# Substitutions in a nanobody against a DUF4325 protein

The target is a DUF4325 domain-containing protein from Burkholderiales.

Target sequence: MSQTVIDFGKLEGPVFTGRPRGEQLRTKLGVDALDESDQVVEVKIPDTTYSVSSSFVLGLFGKSVVHAGSKQAFYEKFHFQTSQLFRDVVDTCVTRALQNKTLFDH

Starting nanobody, numbered sequentially along the chain: QVQLQESGGGLVQAGGSLRVSCAASGRVLDDYVIAWFRQAPGKEREFLAAMSGGVLEIYGDSVRGRFTISRDYAKNSVDLQLDGLRPEDTAVYYCAALRRLNPRNMLAAVAYWGQGTQVTVSS

Backbone model:
């Protein structure tokens, strides 16, 4: 079975803030290609993580939320292994992205 | 110029473990998606695992949790840990560099190949 993993514990952290930094990471990792695939993506945000802002998550995954088209479809593809605190940050990002899709227009 | 060099192949008994390593010139390990493939005699090259940005890991269907890709900063390599080896895992193991991911066809995305390292698993 295919498996894709993004582990925040392997990133230079422990603070993850800023939409431009999230966008830079998205490009480096190739998340656009994952959106186009049938891969399920496991996202680990470990307990050693000090801070993750919704703006960073928006830069990294916001386009993926829009591509999925709904909260349910996004979470069926991206499985977050994280505390409720960080899950709430991700939920905020998902809500923003679906409410204002023009955030990703050129 | 991109240069990839595999190491760590050898002979191992079934059920054993082996670690293959991929070293590369310059910033290749950081700037490219690094992937492991294998090719058994008479078979097509098969995707095993890839790593992007040192943190994104992708595994092929045949791996089924037995193989683990990792970046080793002390050795400056991208390694594939091969556990629970079986005789059918006998193959030449290749490191490859990709400019970008193509999860639907990783083989087609390969820009550069290493020379390969032989892994032989005895019964």

Every structure and effect described here is a computed prediction, and none has been confirmed by experiment.

1. The first candidate is G53N/I58R, in the binder's CDR2. G53 grazes target K28 and L29, while I58 rests on target T4. In this variant, predicted recognition of the target is far poorer than in the starting design, which remains the parent sequence, the one each new candidate is built from. No reliable binding pose emerges. Arginine may fit badly where a compact hydrophobic side chain sat, but the two effects cannot be separated.

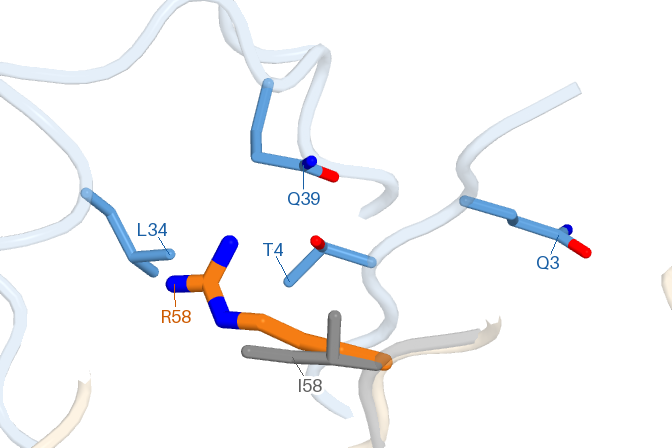
I58R overlaid on the parent's pose near target Q3, T4, L34 and Q39, with the old side chain gray, the new one orange and target residues blue. Only one of the repeated predictions is pictured each time, with dashes for its possible hydrogen bonds; the description keeps to bonds found in a majority of the models.

2. S52A/G53I replaces the same glycine and binder S52, which hydrogen-bonds to the backbone of target K28 and L29. The modelled hold on the target is far looser. The binder's placement is uncertain, and although alanine lacks serine's hydroxyl, that loss need not be the cause.

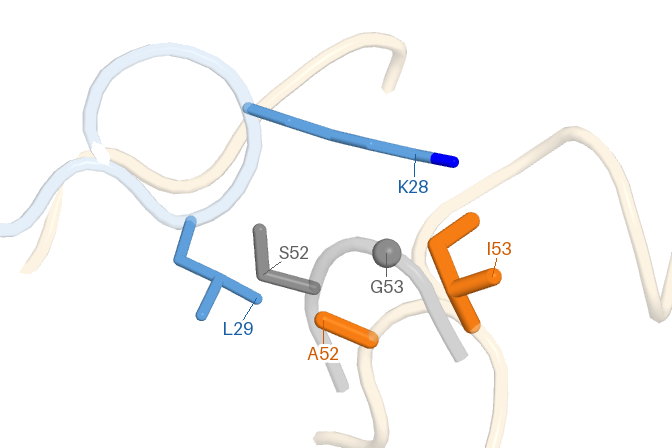
S52A and G53I beside target K28 and L29.

3. G53Q/R104I pairs another replacement of the glycine with one in CDR3, where R104 hydrogen-bonds to the backbone of target E36. Prediction places it below the parent sequence. An isoleucine side chain cannot make that bond, but without a dependable pose the reason stays open.

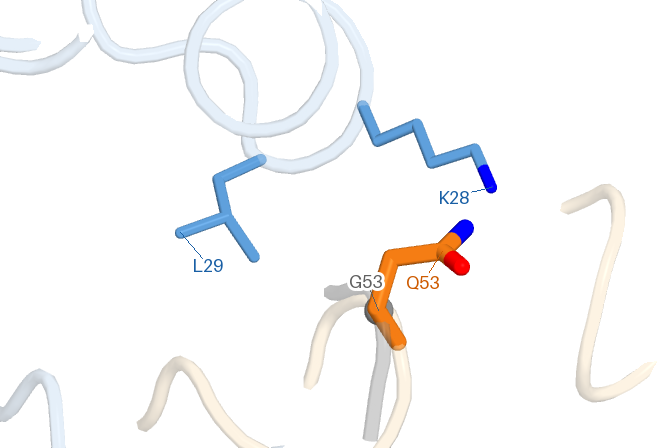
G53Q beside target K28 and L29.

4. I58V/L101Y shortens the side chain on target T4 and enlarges CDR3's L101, which lies against target G30 and L34. Predicted recognition is far poorer, and the complex cannot be modelled with confidence. Tyrosine may crowd the leucine's site, or valine may cover T4 less well.

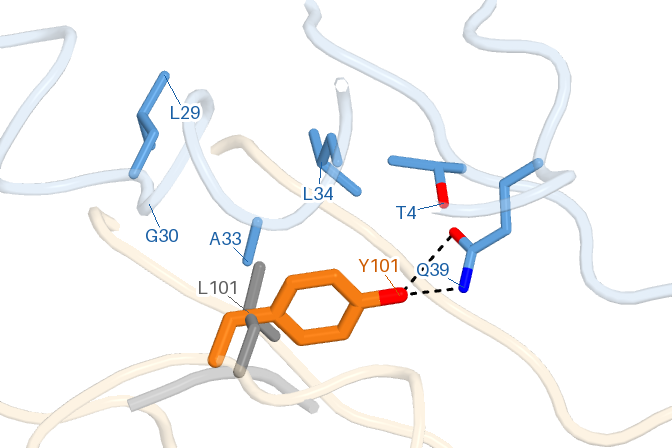
L101Y among target T4, L29, G30, A33, L34 and Q39.

5. L56F/L101F makes two binder leucines aromatic. L56 nestles among target T4, I6 and L29, and L101 meets target G30 and L34. The expected hold is much looser. No trustworthy contacts emerge, but since both positions stay hydrophobic, shape probably matters at one or both.

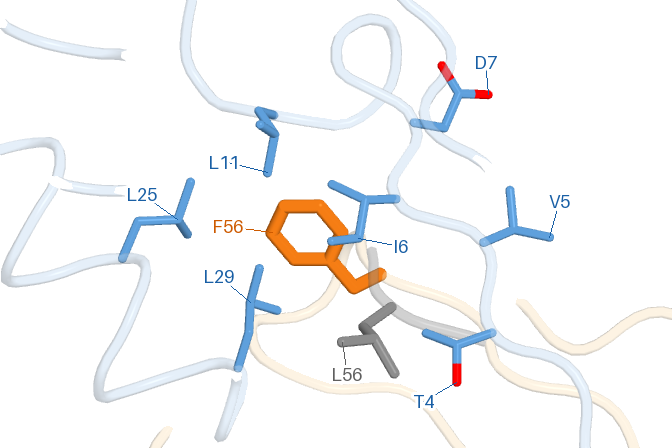
L56F among target T4, V5, I6, D7, L11, L25 and L29.

6. G53S/E57D alters the glycine near target K28 and shortens CDR2's E57, which forms a salt bridge with target K10 and a backbone hydrogen bond with target V5. The calculation puts it far below the parent sequence. The pose is unresolved, so the lesson is only that keeping the negative charge does not make this pair tolerable.

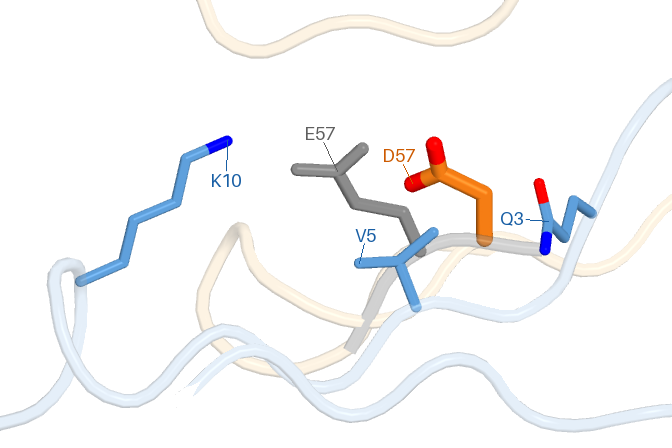
E57D near target Q3, V5 and K10.

7. G54Y/E57I changes two binder residues near target K10: G54 brushes it, and E57 pairs with its charge. Computed recognition is far poorer, with no convincing pose. The salt bridge is necessarily gone, and tyrosine may also disturb a loop shape that depends on glycine's flexibility.

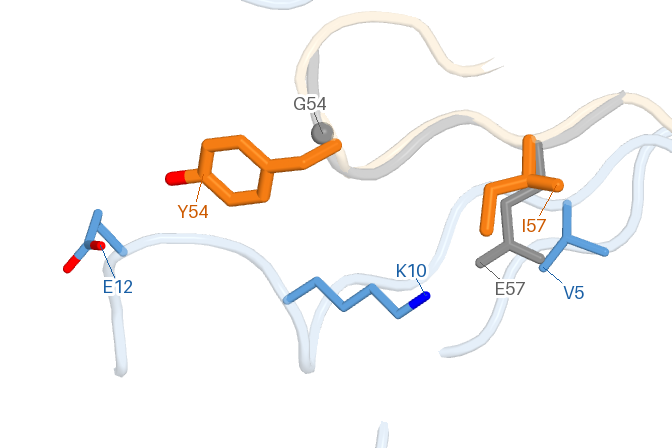
E57I and G54Y near target V5, K10 and E12.

8. Y59N/L101R replaces CDR2's Y59, whose backbone pairs with target Q3, and the leucine against target G30 and L34. The predicted hold loosens greatly, and the binder finds no clear position. A charge at a hydrophobic contact is a plausible cost, though losing the tyrosine could also contribute.

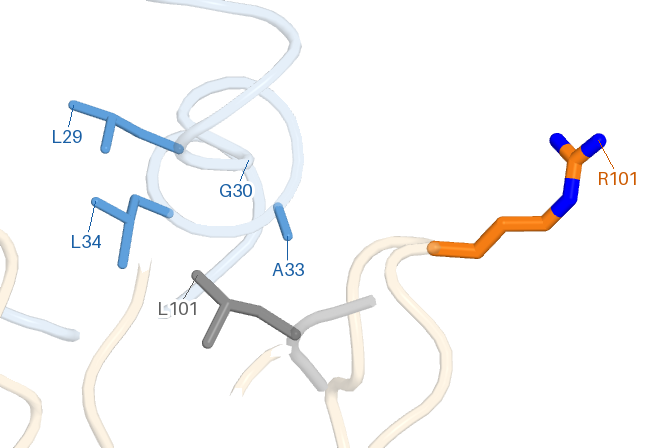
L101R overlaid on the parent's pose near target L29, G30, A33 and L34.

9. E57S/L101Y removes the binder's charged partner for target K10 and puts a ring in place of the leucine on target L34. It ranks far below the parent sequence in prediction, without a credible pose. Every candidate with an aromatic residue at 101 has fared badly, suggesting limited room, although each carries a second substitution.

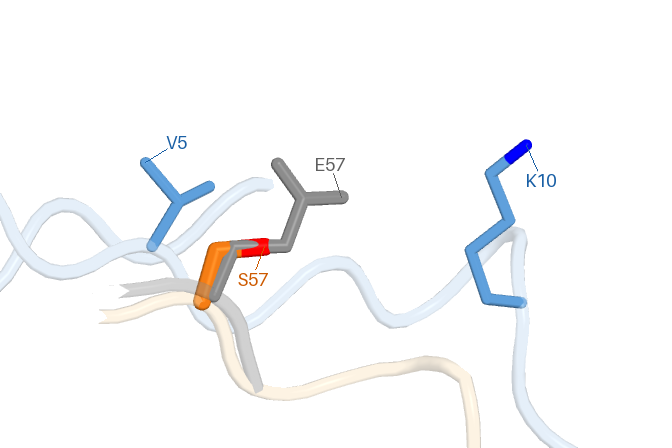
E57S near target V5 and K10.

10. S52G/I58V trims two CDR2 side chains, one bonded to the backbone of target K28 and L29, the other resting on target T4. Modelled recognition is far poorer. The geometry is too uncertain to read, but smaller residues may leave the target's surface poorly covered.

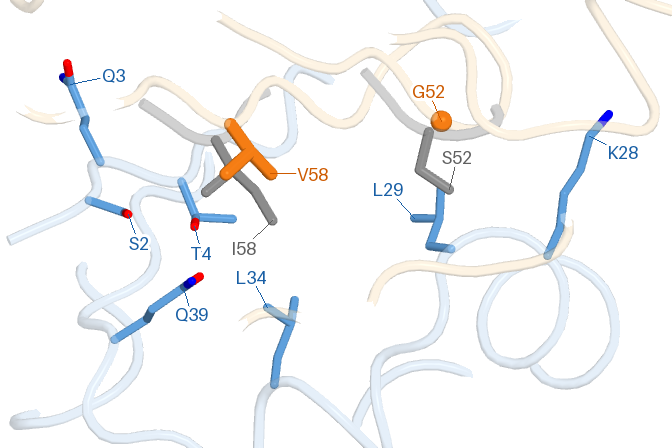
I58V and S52G with target S2, Q3, T4, K28, L29, L34 and Q39.

11. E57I/R104Y replaces the binder's salt bridge partner for target K10 and the arginine bonded to target E36. The expected hold is looser. Binder I57 keeps the backbone bond to target V5, while Y104 bonds to the backbone of target E36 and D38 and leans on S37. Binder V55 gains a backbone bond with target D7, and binder S52 loses its bond to target L29. These mixed changes do not clearly explain the decline.

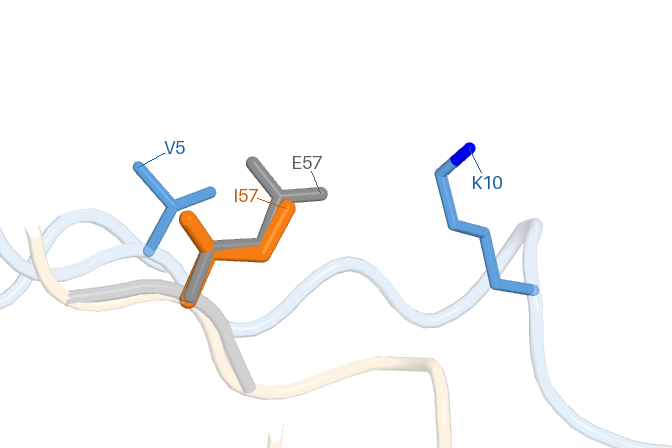
E57I near target V5 and K10.

12. S52I/E57I puts isoleucine at two polar CDR2 positions, giving up side-chain hydrogen bonds to target K28 and L29 and the salt bridge to target K10. Prediction places it above the parent sequence, which it now replaces. Binder I52 lies against target L29, and I57 retains the backbone bond to target V5. Binder V55 gains a backbone bond with target D7, and P103 reaches target Q39. Isoleucine favors an extended backbone, so I57 may help CDR2 pair with the target's strand. Yet E57I also appears in poorer candidates, so the gain belongs to the pair.

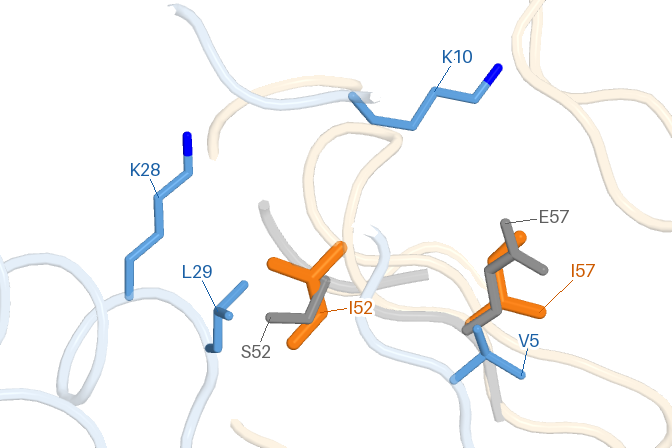
E57I and S52I with target V5, K10, K28 and L29.

13. G54Y/Y59N, made on the new parent sequence, changes the glycine skimming target K10 and the tyrosine whose backbone bonds to target Q3. Predicted recognition is far poorer, and no pose is dependable. Both substitutions have appeared in steep declines before, so either may upset the shape of CDR2.

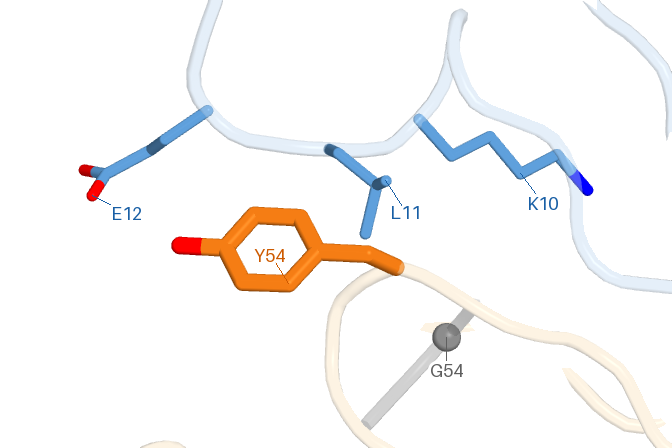
G54Y near target K10, L11 and E12.

14. I57E/P103H restores glutamate opposite target V5 and replaces CDR3's P103, which sits against target A33, S37 and Q39. The computed hold is far looser, with no settled arrangement of the chains. Histidine may lose the compact fit and loop rigidity that proline provides, and the reversion may add its own cost.

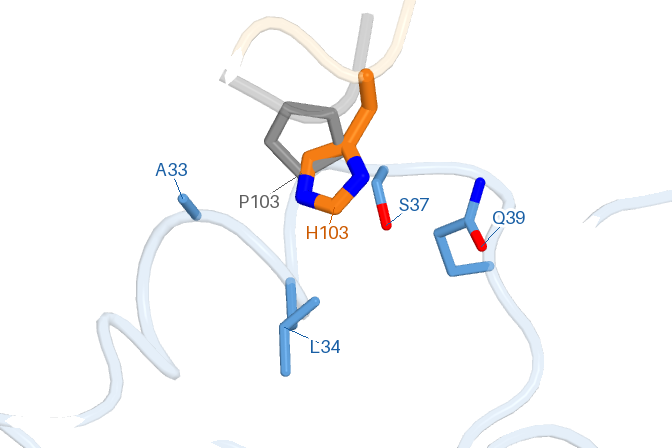
P103H among target A33, L34, S37 and Q39.

15. G53L/R104G adds a side chain in CDR2 and removes one in CDR3. In the parent sequence, G53 has no lasting contact and R104 only grazes target E36. The candidate is predicted to rank higher and becomes the parent sequence. Binder L53 now rests on target K28, while G104 makes no consistent contact. Leucine plausibly suits the hydrocarbon stretch of that lysine, though removing the arginine may help too.

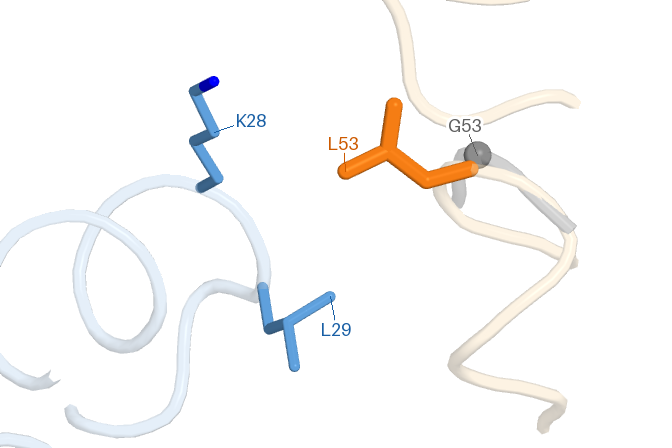
G53L beside target K28 and L29.

16. L56P/L101R replaces the binder leucine among target T4, I6 and L29 and the one on target L34. Modelled recognition is far poorer, leaving no reliable contacts to inspect. Proline could distort the paired strand, and arginine again brings charge to a hydrophobic site.

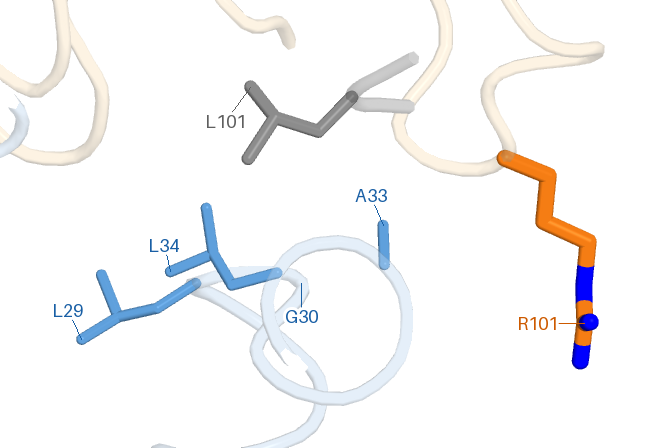
L101R overlaid on the parent's pose near target L29, G30, A33 and L34.

17. I52K/I57E puts charges at the binder positions that meet target L29 and V5. The predicted hold is looser. K52 and E57 keep those contacts, and binder L53 adds one with target L29, but the salt bridge to target K10 does not return. The new charges may be partly shielded from water without finding partners.

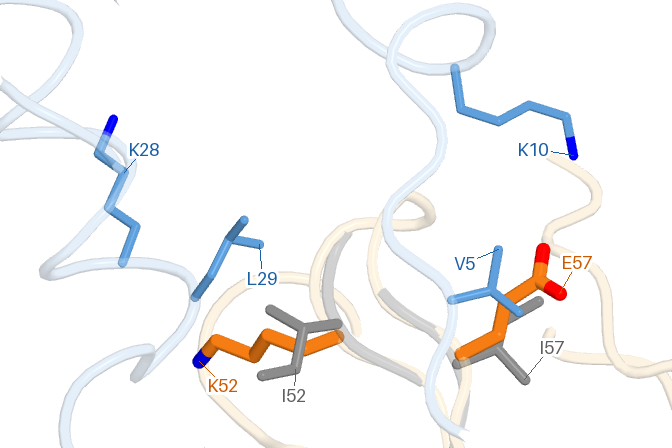
I57E and I52K with target V5, K10, K28 and L29.

18. I57E/L107E changes the residue paired with target V5 and CDR3's L107, which has no persistent target contact. The calculation places it below the parent sequence. Binder E57 keeps the backbone bond, E107 stays unengaged, and I58 gains contact with target Q39. The contacts do not explain the drop, though every candidate restoring E57 has fallen behind.

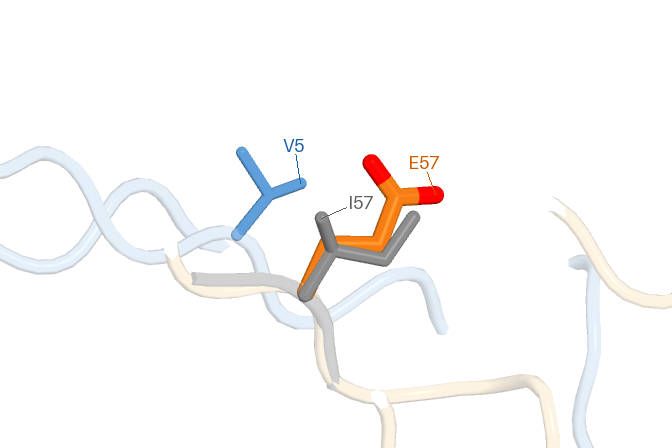
I57E beside target V5.

The best design overall is candidate 15, which carries S52I/G53L/E57I/R104G. It is predicted to bind far better than the starting nanobody, with moderate confidence in the modelled interface.

Final sequence: QVQLQESGGGLVQAGGSLRVSCAASGRVLDDYVIAWFRQAPGKEREFLAAMILGVLIIYGDSVRGRFTISRDYAKNSVDLQLDGLRPEDTAVYYCAALRRLNPGNMLAAVAYWGQGTQVTVSS

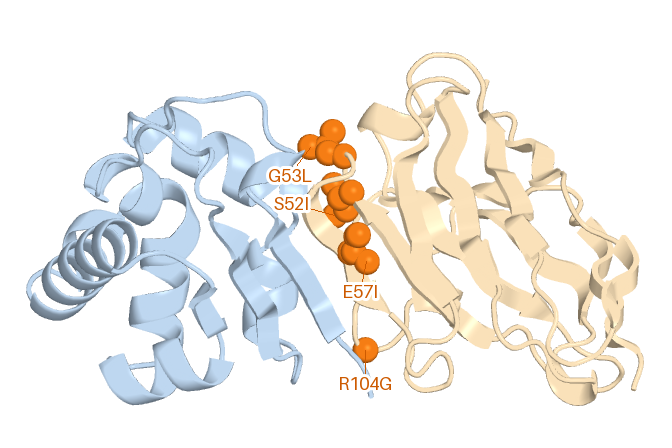
The final complex, with the target pale blue, the binder pale orange and side chains that differ from the start shown as orange spheres.

The predictions favor a binder whose CDR2 runs alongside the target's first strand, with backbone hydrogen bonds from binder V55, I57 and Y59 to target D7, V5 and Q3, respectively. Framework D61 adds a bond to the backbone of target S2. Around this pairing they favor aliphatic side chains: I52 on target L29, L53 on target K28, V55 on target K10, L11 and L29, L56 on target T4, I6 and L29, and I58 on target T4. In CDR3, they favor keeping L101 on target L34 and P103 against target A33, S37 and Q39, while position 104 can do without a side chain.

Because the substitutions all come in pairs, the warnings are tentative. The predictions disfavor aromatic residues or arginine at binder position 101, phenylalanine or proline at 56, and the replacements tried for G54, I58, Y59 and P103. Once I52 and I57 are in place, they also favor keeping both positions uncharged.